Shaping a minibinder to a ComF family protein

How do you grip a surface made largely of proline-rich loops and the edges of helices? Such a site offers shallow nonpolar patches and exposed backbone groups, which pay for losing water only when a partner fits closely. The target here is a ComF family protein from an Acidimicrobiales bacterium, and the binder is a 91-residue miniprotein that faces it mainly with a beta sheet. All structures and binding changes below are computed predictions, not experimental observations.

Target sequence: MLLPTCCVACGVVGPRLCGPCSRSLVPARPLPVPAGLDGCYALIDYAGTGRAVVSAVKFRHDRSLAAVLAPALARVLPSAEVARTPVITWCPTSGRRRRDRGYDQAEVLARAVGRSLGLPVHRLLRRGAGAPQTGRSAADRRRPLPLVARGRVPAQIVVVDDVCTTGATLEAAAAAVRGAGAARVIGLVLAATPPPRSAGRAQATSCASRQPLQAERA

Starting binder: MREAIEEAVRLVVEYLREEHGLDVELESVDVYRFSESQAQATLRFRAESGSEAILAFYAKNGRVVHGTLQVKKVEDGKVTQAFVNLADLRR

The predicted pose of the binder on its target:
Amino acid sequence: MLLPTCCVACGVVGPRLCGPCSRSLVPARPLPVPAGLDGCYALIDYAGTGRAVVSAVKFRHDRSLAAVLAPALARVLPSAEVARTPVITWCPTSGRRRRDRGYDQAEVLARAVGRSLGLPVHRLLRRGAGAPQTGRSAADRRRPLPLVARGRVPAQIVVVDDVCTTGATLEAAAAAVRGAGAARVIGLVLAATPPPRSAGRAQATSCASRQPLQAERA
Amino acid sequence: MREAIEEAVRLVVEYLREEHGLDVELESVDVYRFSESQAQATLRFRAESGSEAILAFYAKNGRVVHGTLQVKKVEDGKVTQAFVNLADLRR
Repeated sequence: MLLPTCCVACGVVGPRLCGPCSRSLVPARPLPVPAGLDGCYALIDYAGTGRAVVSAVKFRHDRSLAAVLAPALARVLPSAEVARTPVITWCPTSGRRRRDRGYDQAEVLARAVGRSLGLPVHRLLRRGAGAPQTGRSAADRRRPLPLVARGRVPAQIVVVDDVCTTGATLEAAAAAVRGAGAARVIGLVLAATPPPRSAGRAQATSCASRQPLQAERA
Repeated sequence: MREAIEEAVRLVVEYLREEHGLDVELESVDVYRFSESQAQATLRFRAESGSEAILAFYAKNGRVVHGTLQVKKVEDGKVTQAFVNLADLRR
């Protein structure tokens, strides 16, 4: 007996991402390039429907949703970067989470992107030893575990992850692969958002007219 | 940042006309500044057909660095969408 599929965002019976919810996705708000990366590209904003999509890929074993999104994710990687024939890798989840979930969501995304682009995909990174996550505070849970390269790595690398908020995981990945031989490191993530605002940061200004644009400071 | 937005608008308008046959107008601009020299902008475009596009891009020192365009095209009552890197909008 097959259970009906439902939209991951609204729950209506049908495709894993229904037309209306798919149309509510917006492009990621790009961050400054994280330290150690030569570029960082993201598909969707990590808000609203975008959060539901990430959650489904991360926690619900939704390989079919990852496969549907991978061609679009591949398109946000500039054609000039594809032409460098990089090797694709991913930011691995912990061994505990992989065992608990039965898969690594970033690996699924990376392999689907590699198929879309005709590029090789290899496991170039592992999580290093670190403190167990049990009993940690909310703040401590935000810190990524150390990342270590698995030996020597190719010179041109794309690192895939599911979400980028602070860039810390991608920075750790970049440091690891550069230390192991990489010359060019690009981040590619499904979803991203700027860090939470601190006091005094500029507020977005919108213009609802059909006039030429103006740039604004807050 | 004004120059970065004007450059981005020119690229998007030309791309949508040439690749999708869409004549769009800029509907809104939202700017978020990280520092004096670094900002993110989200530009929303609309065509009379109901087709839409959203460009989100990062600028540094007044220049466009990278971004992504989402195109939501309406044809014969169907809506399709595509994402394309800002760097691939130029010929």

Mutations are always in the binder. Each variant is built on and compared with the reference, the best design so far.

1. Glu27Ser and Lys72Thr change a glutamate that grazes target residues 207 to 209 and a lysine that hydrogen-bonds to the target's Arg23 backbone. The pair is expected to hurt. Ser27 finds no lasting partner, Thr72 only brushes Arg23, and the binder shifts. Threonine is probably too short to replace the lysine's bond.

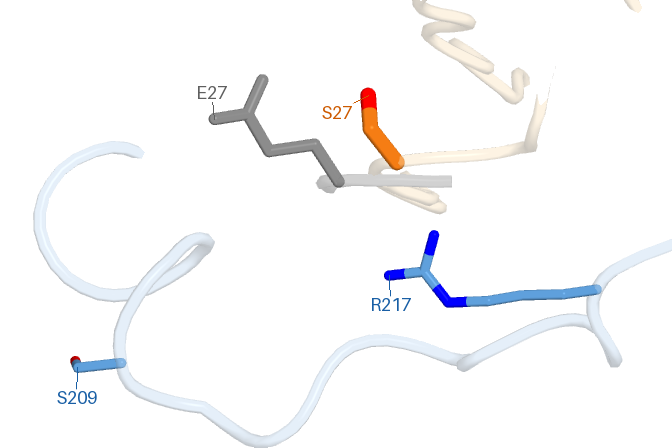
Glu27Ser near target Ser209 and Arg217, with the old side chain in gray, the new one in orange and target residues in blue. The close-ups each come from a single predicted structure, whose polar contacts are dashed; a bond that most other predictions lack is treated as absent in the text.

2. Gln40Ile and Ala56Ile alter residues lying against the target's Arg29 and Pro30, and its Pro27, respectively. This is predicted to destabilize the complex greatly. No reliable binding arrangement emerges, perhaps because branched side chains crowd this loop.

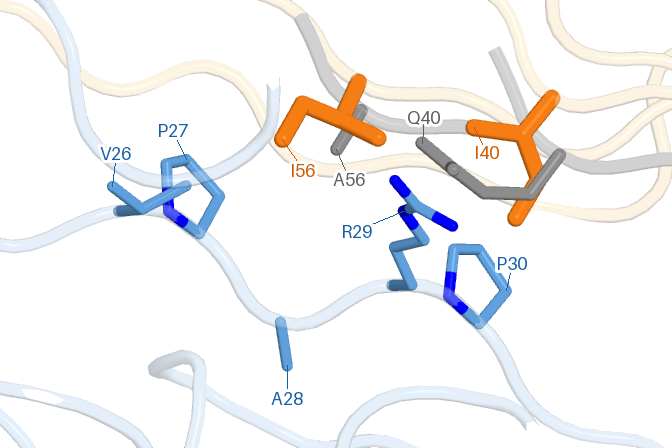
Ala56Ile and Gln40Ile beside target Val26 through Pro30.

3. Thr68 rests on target Pro27, while Gln81 hydrogen-bonds to target Ser22 and its backbone. Thr68Phe with Gln81Pro is expected to hurt badly, and the binder cannot be placed with confidence. Proline lacks the backbone NH a strand uses for pairing, and phenylalanine may be too large here.

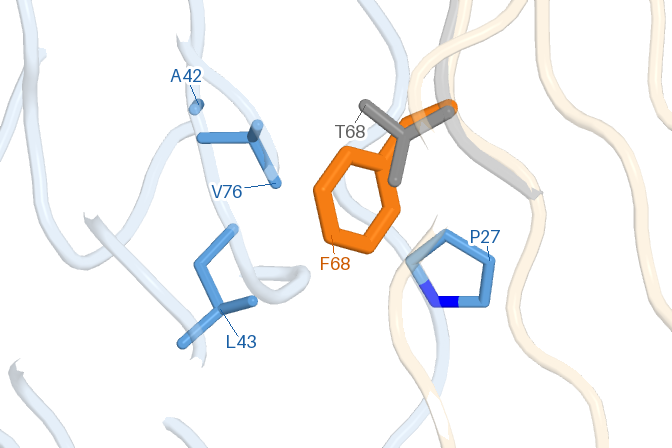
Thr68Phe laid onto the reference pose, with target Pro27, Ala42, Leu43 and Val76.

4. Next come Phe34Tyr, at a ring touching target Leu31 and Pro32, and Asp88Asn, at a carboxylate bonded to target Ser79 and its backbone. Together they are predicted to destabilize the complex. Asn88 keeps those bonds, and Tyr34 adds a bond to the target's Pro30 backbone and contact with Pro195. The binder shifts, but the contacts do not explain the loss.

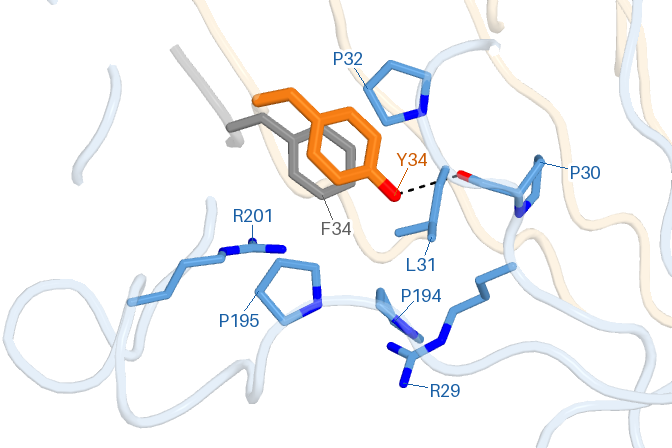
Phe34Tyr among target Arg29 through Pro32, Pro194, Pro195 and Arg201.

5. Ile5Lys changes a helix residue with no lasting target contact, and Asp88Leu replaces the partner of target Ser79. The prediction is a strongly destabilized complex. Lys5 also stays clear of the target, Leu88 hardly reaches Ser79, and the binder moves. Leucine's side chain cannot hydrogen-bond, and lysine might also disturb the binder's own packing.

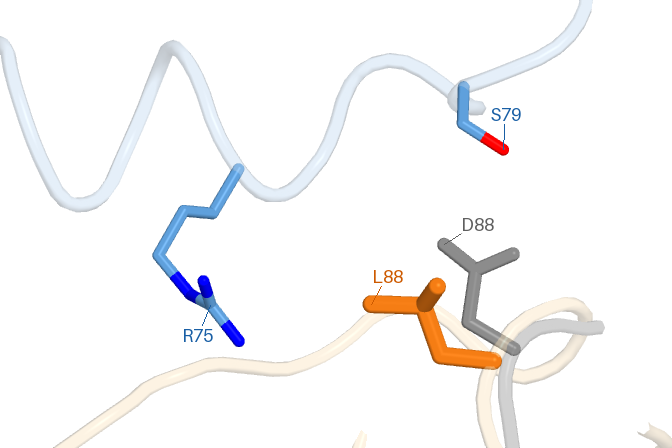
Asp88Leu near target Arg75 and Ser79, with the old binder laid onto the new pose.

6. Leu26 touches target Leu213, and Gln70 lies on target Pro27 while bonding to the Leu25 backbone. Leu26Trp plus Gln70Trp is expected to hurt considerably. Trp26 meets target Gln211 and Pro212, and Trp70 covers Leu25, Pro27 and Ile44 without the bond. Binder Ala56 and Thr68 leave Pro27, and Gln81 loses the target's Ser22 backbone, suggesting that the bulk pries neighbors away.

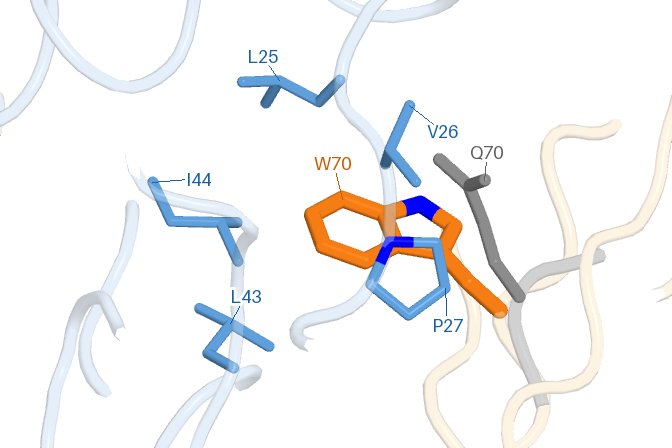
Gln70Trp with target Leu25, Val26, Pro27, Leu43 and Ile44.

7. Phe83Trp enlarges a strand residue seated on target Pro27, Leu43 and Ile44. It is predicted to stabilize the complex and becomes the reference. Tryptophan retains those partners and adds target Val26 and Ala72, while binder Lys72 settles against target Arg23. The broader ring probably covers this nonpolar patch more completely.

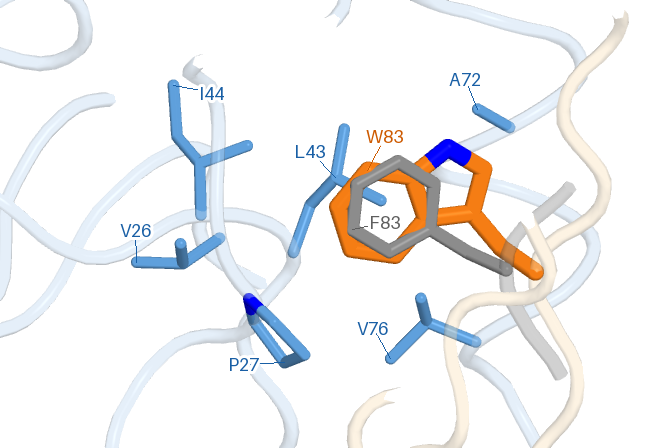
Phe83Trp with target Val26, Pro27, Leu43, Ile44, Ala72 and Val76.

8. Asp30Ile and Gly67Trp affect an aspartate with no stable target partner and a glycine just grazing target Pro30. They are expected to hurt severely, leaving no dependable model of the complex. One possibility is that the sheet has no room for tryptophan where glycine sat.

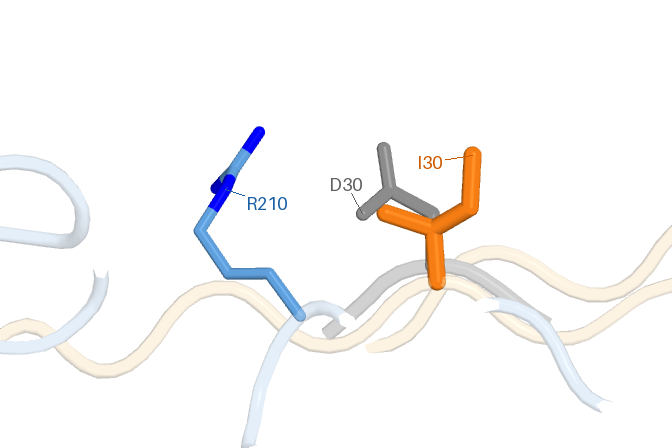
Asp30Ile laid onto the reference pose, with target Arg210.

9. Gln70His and Lys72Arg replace the residues bonded to the target backbone at Leu25 and Arg23. A large destabilization is predicted. His70 still touches target Pro27 and Arg72 still touches Arg23, but the bonds vanish, as does binder Gln81's bond to the target's Ser22 backbone, and the binder shifts. Donor reach and geometry seem to matter beyond simply being polar.

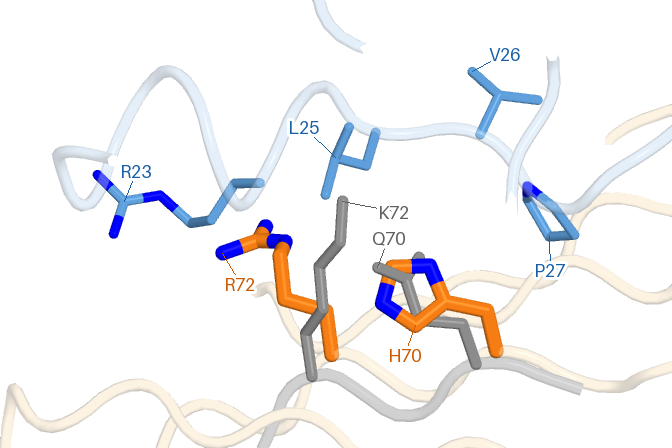
Gln70His and Lys72Arg beside target Arg23, Leu25, Val26 and Pro27.

10. Gln81Ile changes the hydrogen-bond partner of target Ser22. It comes with Asn85Ser, at a residue touching target Tyr41 and Pro78 and bonded to the Val76 backbone. The combination is expected to help, and both mutations enter the reference. Ile81 lies against target Ser22 and Arg23, and Ser85 against Val76 and Pro78. Binder Thr68 now reaches target Val76, and Ala87 reaches Pro78. Closer packing may outweigh the lost bonds, though neither mutation can be credited alone.

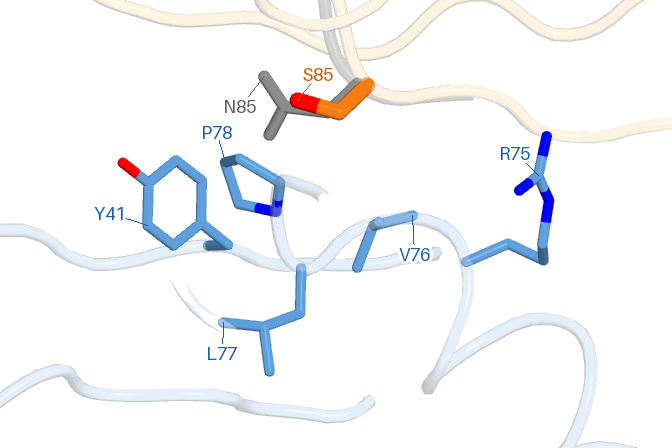
Asn85Ser with target Tyr41 and Arg75 through Pro78.

11. Arg33 has no persistent target contact at this stage, and Val79 leans on target Arg23. With Arg33Gln and Val79Asp, predicted stability is about unchanged, so the reference stays. Gln33 skims target Arg201, Asp79 forms a salt bridge with Arg23, and binder Gln40 leaves target Pro30. An exposed ion pair may barely repay the cost of shedding water.

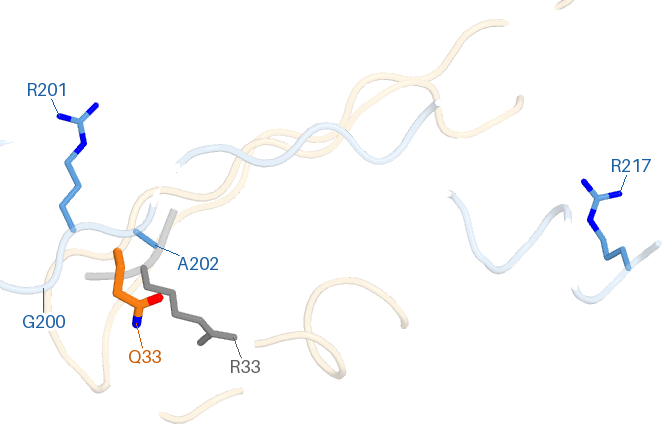
Arg33Gln near target Gly200, Arg201, Ala202 and Arg217.

12. Val84Ser modifies a residue that only brushes target Arg75. It is expected to make little difference and is not kept. Serine grazes target Arg75 and Val76, the binder shifts, and its Thr68 leaves Val76. This side chain seems peripheral to the interface.

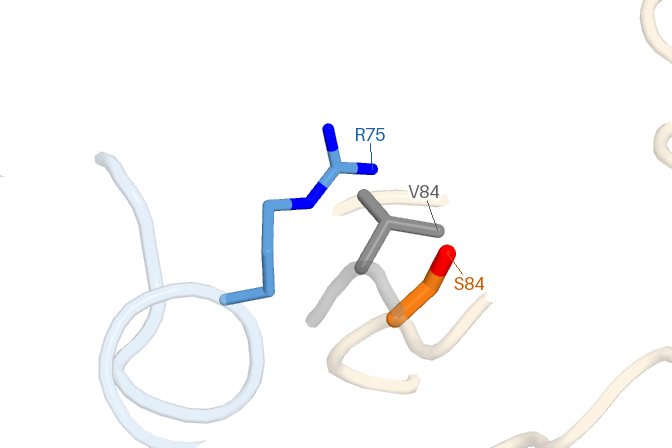
Val84Ser beside target Arg75.

13. Gln40Asn shortens a residue lying on target Arg29 and Pro30. His66Tyr replaces a ring that touches target Pro30 and Tyr41 and bonds to the Cys40 backbone. This variant is predicted to stabilize the complex and takes over as the reference. Asn40 bonds to the target's Pro30 backbone. Tyr66 bonds to the Leu31 backbone and contacts Pro30, Val33, Cys40 and Tyr41, while binder Tyr58 gains target Leu31. Together the mutations appear to match both the loop's carbonyls and its nonpolar surface.

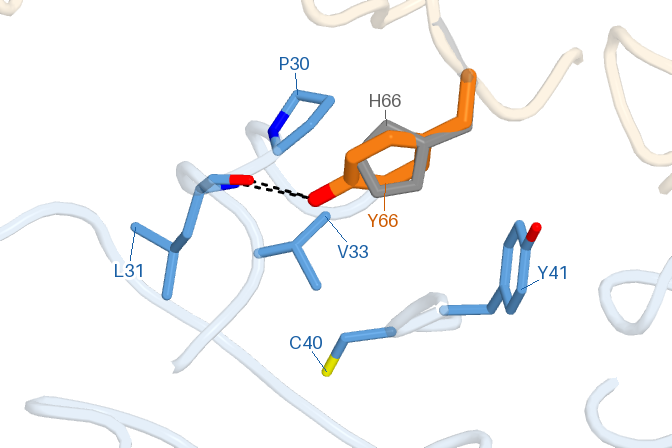
His66Tyr with target Pro30, Leu31, Val33, Cys40 and Tyr41.

14. Tyr32 sits against target Pro194 and Arg197 and bonds to the Pro195 backbone, whereas Phe57 scarcely meets target Pro30. Tyr32Ile with Phe57Ile is expected to hurt. Ile32 only skims target Arg29 and Arg197, and Ile57 remains marginal. Losing tyrosine's reach and hydroxyl is a plausible cause, despite binder Ile81 gaining contact with target Ser22.

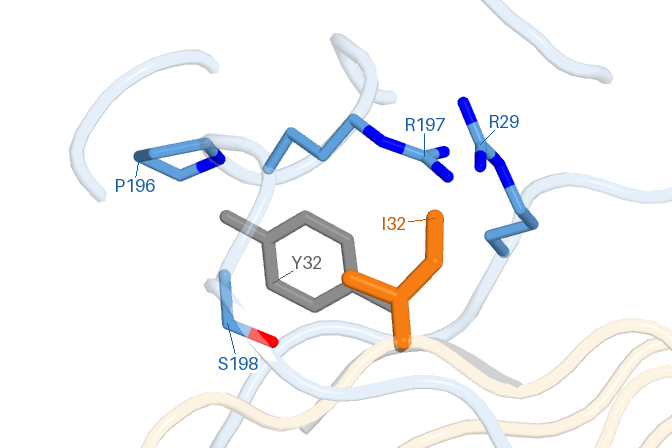
Tyr32Ile near target Arg29 and Pro196 through Ser198, with the old binder laid onto the new pose.

15. Tyr32Phe and Gln70Arg change the residues bonded to the target backbone at Pro195 and Leu25. Destabilization is predicted. Phe32 touches target Pro195 and Arg197 without a hydrogen bond. Arg70 keeps the Leu25 bond and adds one to the target's Arg23 backbone, which binder Lys72 loses. The binder shifts and its Thr68 leaves target Val76. Arginine may merely displace lysine, leaving the missing hydroxyl uncompensated.

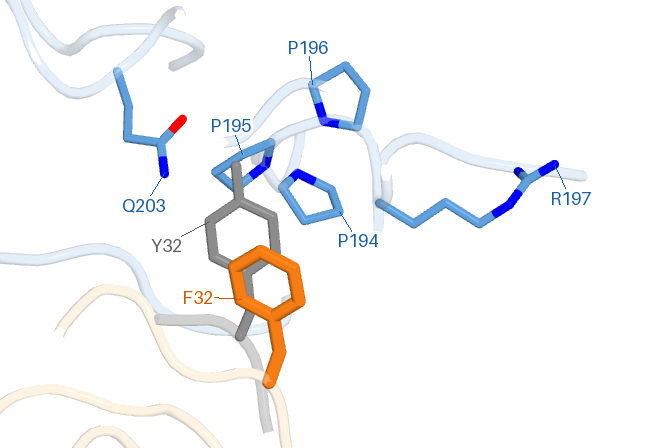
Tyr32Phe with target Pro194 through Arg197 and Gln203.

16. Asp88Met replaces a loop residue that touches target Pro78 and bonds to Ser79 and its backbone. This single mutation is expected to hurt. Methionine hardly contacts Ser79, so the lost polar anchor is the likely reason. Asparagine kept those bonds in variant 4, so charge could matter too, although Phe34Tyr clouds that comparison.

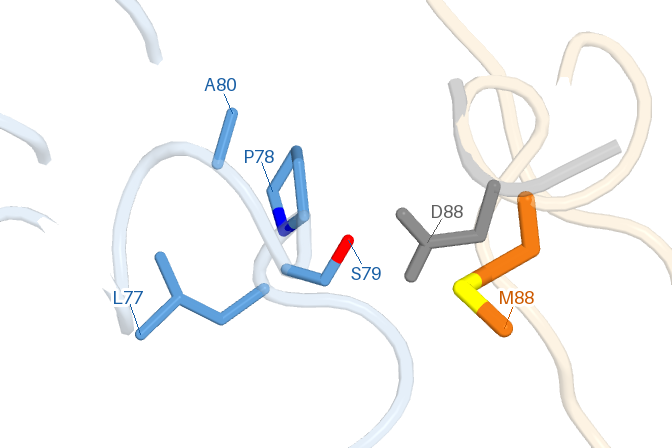
Asp88Met beside target Leu77 through Ala80.

17. Tyr58 covers target Pro30, Leu31 and Pro32, while Ser85 nestles against target Val76 and Pro78 and makes a backbone-to-backbone bond with Arg75. Tyr58Glu plus Ser85Arg is predicted to destabilize the complex sharply. No credible bound arrangement results. Both mutations put charge against nonpolar surface, and arginine probably needs more room than is available.

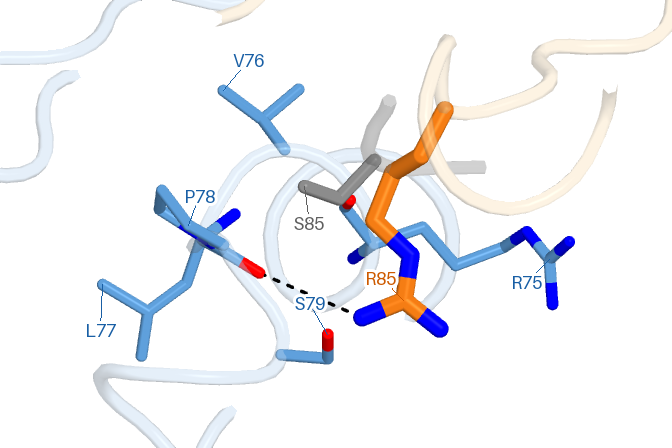
Ser85Arg with target Arg75 through Ser79.

18. Asn40Met and Gln70Glu alter the amides bonded to the target backbone at Pro30 and Leu25. They are expected to hurt greatly, and the binder's placement becomes uncertain. Neither methionine nor charged glutamate can donate a side-chain hydrogen bond to a carbonyl, which may explain the loss.

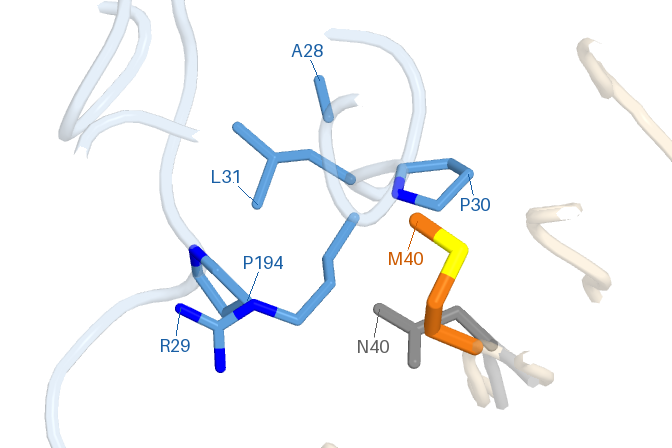
Asn40Met laid onto the reference pose, with target Ala28 through Leu31 and Pro194.

The best design overall is variant 13, carrying Gln40Asn, His66Tyr, Gln81Ile, Phe83Trp and Asn85Ser. Its interface is modelled with confidence, and it is predicted to bind far better than the start.

Final binder: MREAIEEAVRLVVEYLREEHGLDVELESVDVYRFSESQANATLRFRAESGSEAILAFYAKNGRVVYGTLQVKKVEDGKVTIAWVSLADLRR

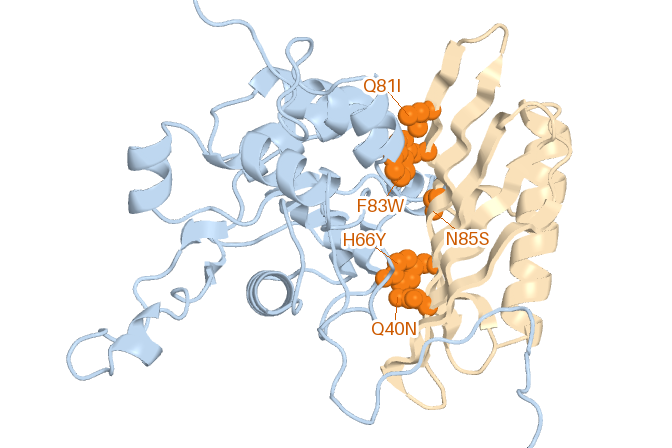
The final complex, with the target pale blue, the binder pale orange and side chains that differ from the start as orange spheres.

For this target, the predictions favor aromatic rings on the nonpolar patches. Binder Trp83, the only gain traced to a single mutation, covers the patch around target Pro27, Leu43 and Ile44. Binder Phe34, Tyr58 and Tyr66 line the target loop from Pro30 to Val33. Ile81 and a compact Ser85 are favored as a pair.

Around these, the predictions favor polar groups that reach the target's backbone: binder Tyr32 to Pro195, Asn40 to Pro30, Tyr66 to Leu31, Gln70 to Leu25, Lys72 to Arg23 and Asp88 to Ser79. Apart from Asp88, the evidence for these comes from paired mutations.

They argue against nonpolar replacements for those polar groups, proline within a strand, added bulk at binder positions 56, 67, 68 and 70, and charge at 58 and 85, again mostly on paired evidence. An added hydrogen bond or salt bridge does not by itself ensure a predicted gain.